Client: One glutamine on a target helix is touched by both chains of my antibody Fv. The target is the Ras-associating domain of bovine growth factor receptor-bound protein 14.

Target sequence: KKQVIKVYSEDETSRALEVPSDITARDVCQLLILKNHYIDDHSWTLFEHLPHVGLERTIEDHELVIEVLSNWGMEEENKLYFRKNYA

Starting Fv: VH: QVQLQESGPGLVAPSQSLSITCTVSGFSLTSYSVNWVRQPPGKGLEWLGMIKYSGSTAYNSALKSRLSISKDNSKSQVFLKMNSLHTDDTARYYCARDVRGVLVYWGQGTTLTVSS VL: DIVLTQSPASLSASVGETVTITCRASGNIGRYLAWYQQKQGKSPQLLVYSTSYLYDGVPSRFSGSGSGTQYSLKINSLQPEDFGSYYCQHYQSNLLTFGGGTKLEIK

Backbone model:
Amino acid sequence: KKQVIKVYSEDETSRALEVPSDITARDVCQLLILKNHYIDDHSWTLFEHLPHVGLERTIEDHELVIEVLSNWGMEEENKLYFRKNYA
Amino acid sequence: QVQLQESGPGLVAPSQSLSITCTVSGFSLTSYSVNWVRQPPGKGLEWLGMIKYSGSTAYNSALKSRLSISKDNSKSQVFLKMNSLHTDDTARYYCARDVRGVLVYWGQGTTLTVSS
Amino acid sequence: DIVLTQSPASLSASVGETVTITCRASGNIGRYLAWYQQKQGKSPQLLVYSTSYLYDGVPSRFSGSGSGTQYSLKINSLQPEDFGSYYCQHYQSNLLTFGGGTKLEIK
Repeated sequence: KKQVIKVYSEDETSRALEVPSDITARDVCQLLILKNHYIDDHSWTLFEHLPHVGLERTIEDHELVIEVLSNWGMEEENKLYFRKNYA
Repeated sequence: QVQLQESGPGLVAPSQSLSITCTVSGFSLTSYSVNWVRQPPGKGLEWLGMIKYSGSTAYNSALKSRLSISKDNSKSQVFLKMNSLHTDDTARYYCARDVRGVLVYWGQGTTLTVSS
Repeated sequence: DIVLTQSPASLSASVGETVTITCRASGNIGRYLAWYQQKQGKSPQLLVYSTSYLYDGVPSRFSGSGSGTQYSLKINSLQPEDFGSYYCQHYQSNLLTFGGGTKLEIK
């Protein structure tokens, strides 16, 4: 069954994606790169940003994105970002 | 625009070595991985290996002892070398650029015939 | 290593029919499965990635589905330009594998 997730860019614009419940962060990155024709220089990653607990965490390739979101509870300000991770 | 072009010797004798070059344009080899795939006449696709943007490689386990993939980033070239050729290595050889594991852009391929 | 078994190896169908091609993986590959179309004398072209997402320009009569070890490519309302060979490919790891292929012939 598909669900809708909202993904933010660094400029705070967002897009809604309809995704299956078994989608991984790797799949979401691939989907966004292909749909938007981004240059994939290996730095594009998904992050969760949980301001009320002061957490910003990279979502690893194998993680199920819907499971990550299910742990957010009712917090309105939690966001999922797709941005370059400069190391 | 993204392009890949394979070039090779066309005909090689058994027991000798193959060298095929993939020349790319429209992207940098420091940012993208390149894969090699072959297809014997009338048969299916067989993945041979890849070289990542970083320079690290992975190979088809059945062929690993005979394969070597390398690149020259400044010349935009990826090289496939295969030793100890058999007639079973007769095939069309493709290079392809992947996006996180799927092969989006393919060359036209070059045919290698292994025959006496 | 993961082995992909495609079926059928070949099939014939008429324009307007609906056909389904299957791909079975020897182990769980999640959503990391792609489908390619190859027309006679041409390079393969990506149709589907991540099990079910259509690549740009692929007609909506194509659809992919599956999970775990069982995957399908469905072509609704078959058109003359759809004949050719179809391959599944997994990409769960750095080792990529193609299925054996399915040749689709138009009656």

Consultant: That is Gln30, with Asp27 on one side and the hydrophobic Leu31 and Leu34 nearby. All structures and binding effects here are model predictions, and experiments could disagree. Numbering is sequential along each chain; H: and L: mark the Fv's heavy and light chains, and unprefixed residues are the target's.

Client: H:Arg100 in CDR-H3 forms a salt bridge with Asp40, hydrogen-bonds to Arg26, Gln30 and Trp44, and touches Ile33. Is H:Arg100 to Phe going to bind worse?

Consultant: Yes, it is predicted to be worse. The ring rests against Arg26, Cys29, Gln30 and Ile33, but this probably cannot repay the lost salt bridge and hydrogen bonds.

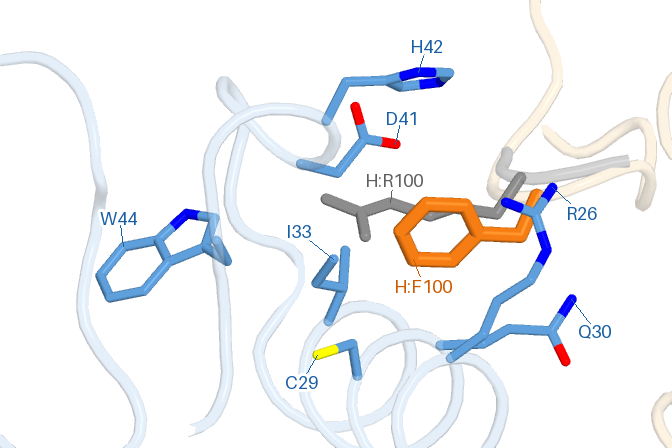
H:Arg100 to Phe near Arg26, Gln30 and Ile33, with the old side chain gray, the new one orange and target residues blue. Only one of the repeated predictions is pictured each time, with dashes for its possible hydrogen bonds; the discussion ignores those that don't recur across predictions.

Client: L:Asp56 in CDR-L2 hydrogen-bonds to His37. How does L:Asp56 to Leu fare against the reference, our best design so far?

Consultant: Far worse in the prediction, with no reliable placement on the target. Leucine's side chain cannot hydrogen-bond, which may matter at this loop.

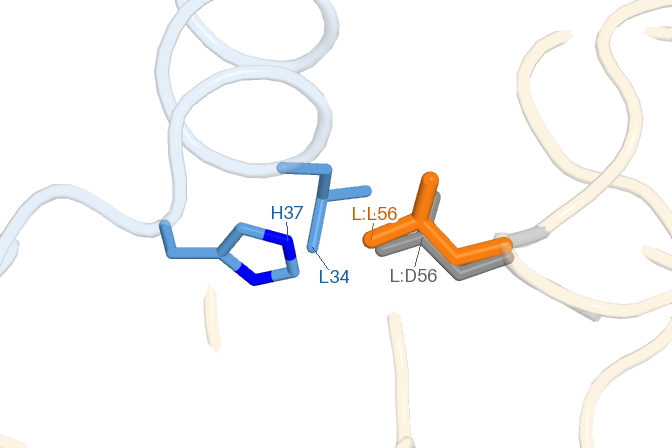
L:Asp56 to Leu, overlaid on the earlier pose, near Leu34 and His37.

Client: L:Arg31 in CDR-L1 lies against Pro20 and Asp27 and forms a salt bridge with Asp22. Is the Fv a worse binder after L:Arg31 to His?

Consultant: Yes, it is expected to bind much worse, and its docking is uncertain. Histidine is shorter and mostly neutral, so it likely cannot replace the salt bridge.

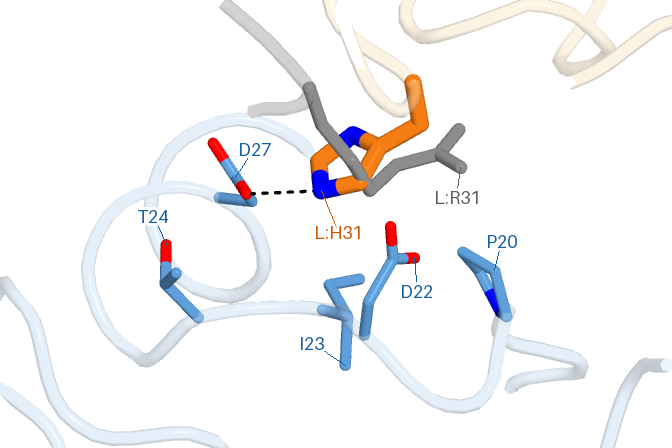
L:Arg31 to His near Pro20, Asp22 and Asp27.

Client: Framework residue L:Tyr49 sits against Gln30, Leu31 and Leu34. Does L:Tyr49 to Trp retain less affinity?

Consultant: Yes, far less as modelled, and no trustworthy complex emerges. The double ring may be too bulky against this helix.

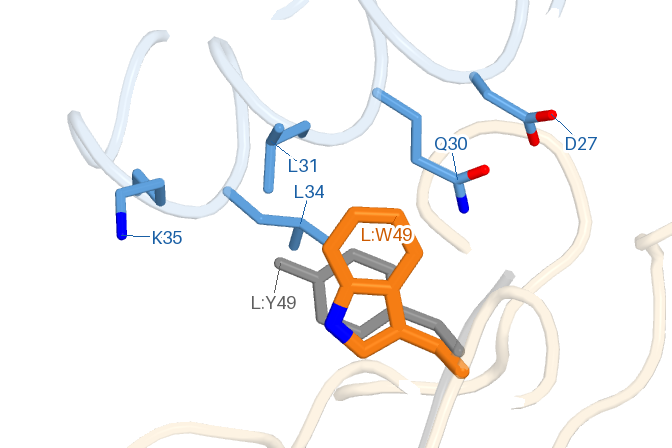
L:Tyr49 to Trp near Gln30, Leu31 and Leu34.

Client: H:Phe27 in CDR-H1 has no lasting target contact. Should H:Phe27 to Val bind worse than the reference?

Consultant: No, it is predicted to bind better and becomes the reference. Valine has no stable contact in this mutant either, so the contacts leave the gain unexplained.

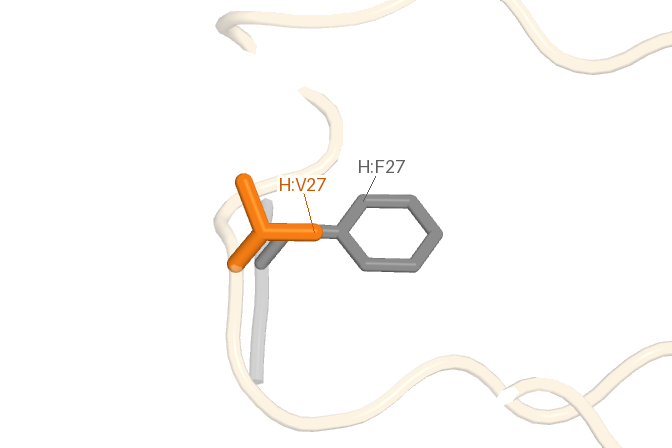
H:Phe27 to Val, with no target residue close enough to draw.

Client: L:Gln92 in CDR-L3 hydrogen-bonds to Arg26 through its backbone. Would you keep or drop L:Gln92 to Leu?

Consultant: Either way; predicted binding hardly shifts, so glutamine stays. Leucine makes the same backbone bond, which presumably depends little on the side chain.

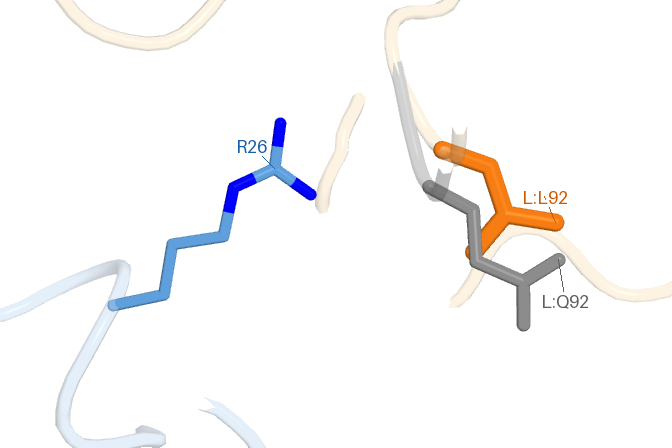
L:Gln92 to Leu beside Arg26.

Client: L:Tyr53 in CDR-L2 hydrogen-bonds to the Glu18 backbone and touches Ile23 and Leu31. Will L:Tyr53 to Ile bind worse?

Consultant: No, about equally in the model, and the reference stands. Isoleucine holds on to Leu31 alone, suggesting that the other two contacts add little.

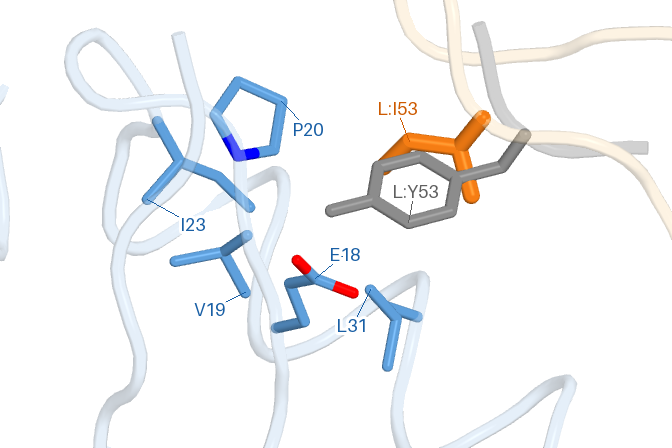
L:Tyr53 to Ile near Glu18, Ile23 and Leu31.

Client: Back at L:Tyr49, against Gln30 and the two leucines, how does L:Tyr49 to Arg compare?

Consultant: Its predicted binding is far worse, with no dependable binding arrangement. A charged group is probably unwelcome on that hydrophobic surface.

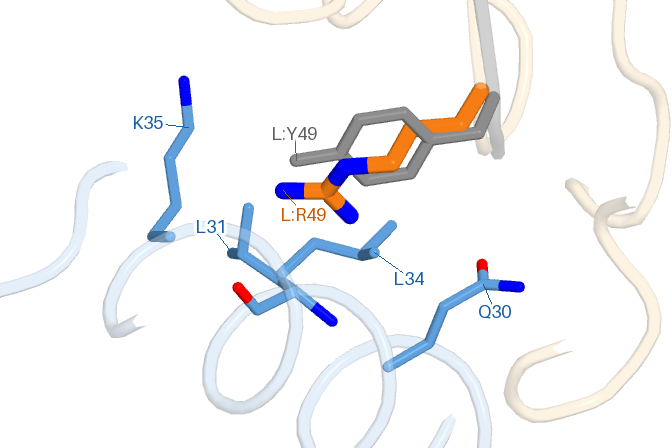
L:Tyr49 to Arg, overlaid on the earlier pose, near Leu31, Leu34 and Lys35.

Client: H:Ser31 in CDR-H1 touches Asp41. Does H:Ser31 to Ala make a worse binder?

Consultant: No, computed binding is about the same, so serine remains. Alanine also touches Asp41, and the hydroxyl seems dispensable.

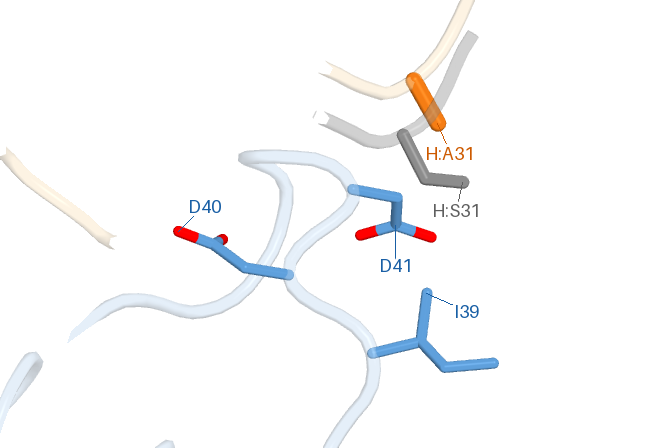
H:Ser31 to Ala near Ile39, Asp40 and Asp41.

Client: L:Ser50 in CDR-L2 hydrogen-bonds to Asp27. Does L:Ser50 to Asn retain less affinity?

Consultant: Yes, less is predicted. Asparagine keeps that bond, but L:Arg31 loses its salt bridge with Asp22, and H:Arg100 loses Ile33. The cost may lie in disturbing those other residues.

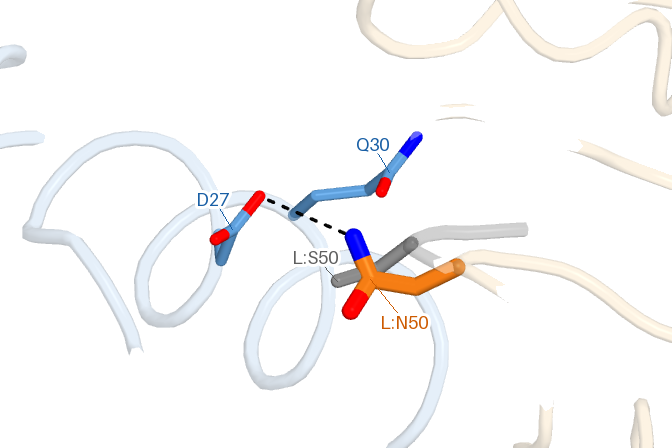
L:Ser50 to Asn near Asp27 and Gln30.

Client: L:Arg31 touches Pro20 and pairs with Asp22 in the reference. Should L:Arg31 to Tyr bind worse?

Consultant: Yes, far worse by prediction, and the model cannot place it with confidence. As with histidine, a ring seems a poor replacement for a long, positive side chain facing Asp22.

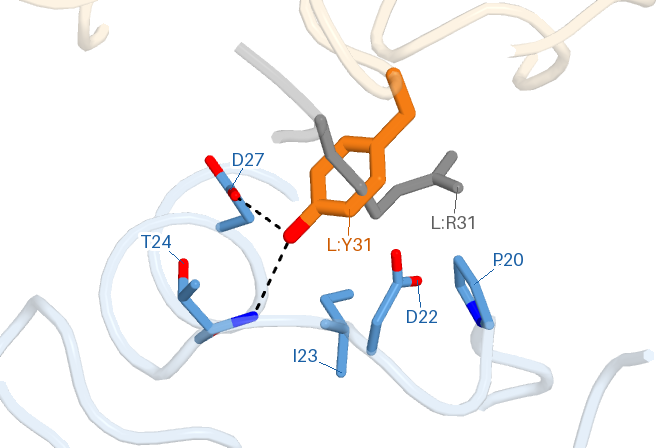
L:Arg31 to Tyr near Pro20, Asp22 and Asp27.

Client: Returning to L:Ser50 and its hydrogen bond with Asp27, would you keep or drop L:Ser50 to Phe?

Consultant: Keep it; predicted binding improves, and this mutant is the new reference. The ring nestles against Pro20, Ile23, Asp27 and Leu31. Covering that largely hydrophobic patch, which neither serine nor asparagine does, probably outweighs the lost bond. H:Arg100 also shifts, giving up Ile33 and Trp44 and approaching the like-charged Arg26.

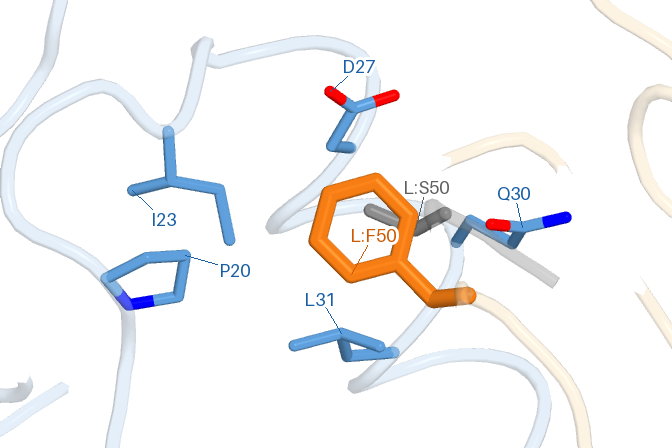
L:Ser50 to Phe near Pro20, Ile23, Asp27 and Leu31.

Client: L:Tyr49 now rests on Leu31 and Leu34. Is L:Tyr49 to Phe going to bind worse?

Consultant: No, about equally as modelled, so tyrosine stays. Phenylalanine covers both leucines, and L:Tyr55 picks up Leu34. Taken with tryptophan and arginine, this suggests that a single uncharged ring matters and the hydroxyl does not.

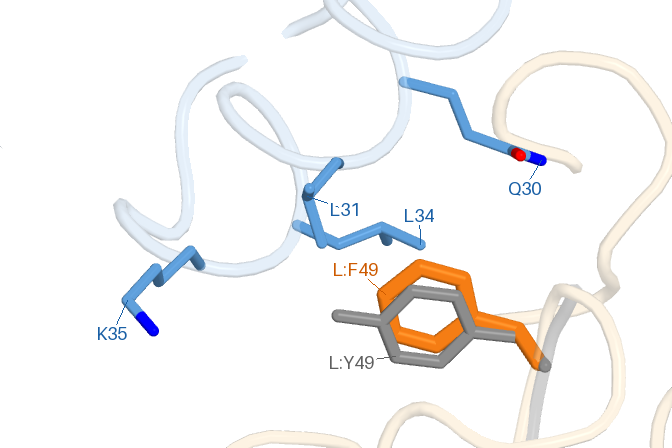
L:Tyr49 to Phe near Leu31 and Leu34.

Client: L:Tyr32 in CDR-L1 now touches and hydrogen-bonds to Asp27. How does L:Tyr32 to Arg fare?

Consultant: Better in the prediction, making it the reference. Arginine forms a salt bridge with Asp27, and pairing that charge is the likely benefit. H:Arg100 also regains its bond to the Trp44 backbone, L:Tyr91 bonds to Gln30, and H:Val99 reaches Asp40.

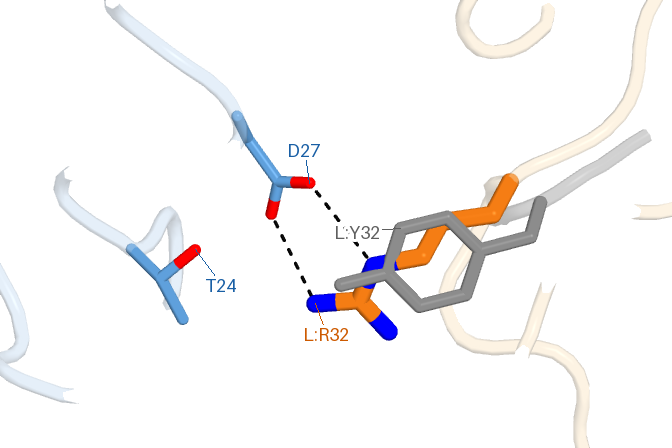
L:Tyr32 to Arg near Thr24 and Asp27.

Client: H:Ser33 in CDR-H1 makes no consistent target contact. Is the Fv a worse binder after H:Ser33 to Asn?

Consultant: No, it is expected to bind about the same, so the substitution is not carried forward. Asparagine only grazes His42, and the H:Ser31 backbone gains a bond to that histidine, apparently to little effect.

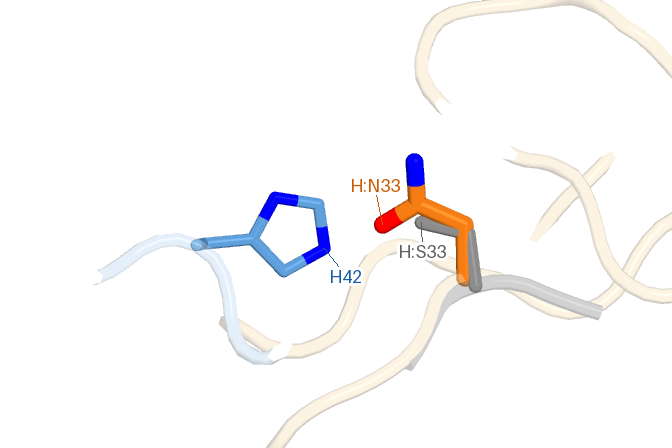
H:Ser33 to Asn beside His42.

Client: Which design comes out best overall?

Consultant: The one combining H:Phe27 to Val, L:Ser50 to Phe and L:Tyr32 to Arg. It is predicted to bind far better than the start, with a confidently modelled interface in which H:Val27 now touches Ile39.

Final Fv: VH: QVQLQESGPGLVAPSQSLSITCTVSGVSLTSYSVNWVRQPPGKGLEWLGMIKYSGSTAYNSALKSRLSISKDNSKSQVFLKMNSLHTDDTARYYCARDVRGVLVYWGQGTTLTVSS VL: DIVLTQSPASLSASVGETVTITCRASGNIGRRLAWYQQKQGKSPQLLVYFTSYLYDGVPSRFSGSGSGTQYSLKINSLQPEDFGSYYCQHYQSNLLTFGGGTKLEIK

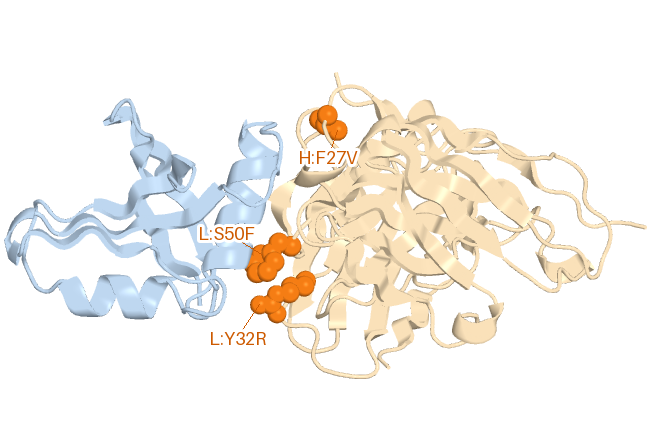
The final complex, with the target pale blue, the binder pale orange and side chains that differ from the start as orange spheres.

Client: What does this target want from a binder?

Consultant: The predictions favor positive charges facing its aspartates: L:Arg31 at Asp22, L:Arg32 at Asp27 and H:Arg100 at Asp40. Between them they favor hydrophobic cover, with L:Phe50 over Pro20, Ile23 and Leu31, and tyrosine or phenylalanine at L:49 over Leu31 and Leu34. Gln30 stays held by H:Val99, H:Arg100 and L:Tyr91, and His37 by the polar L:Asp56. Valine is preferred to phenylalanine at H:27 for unclear reasons, while H:31, H:33, L:53 and L:92 tolerate the substitutions tried.

The predictions argue against rings in place of L:Arg31 or H:Arg100, extra bulk or positive charge at L:49, asparagine at L:50 and leucine at L:56.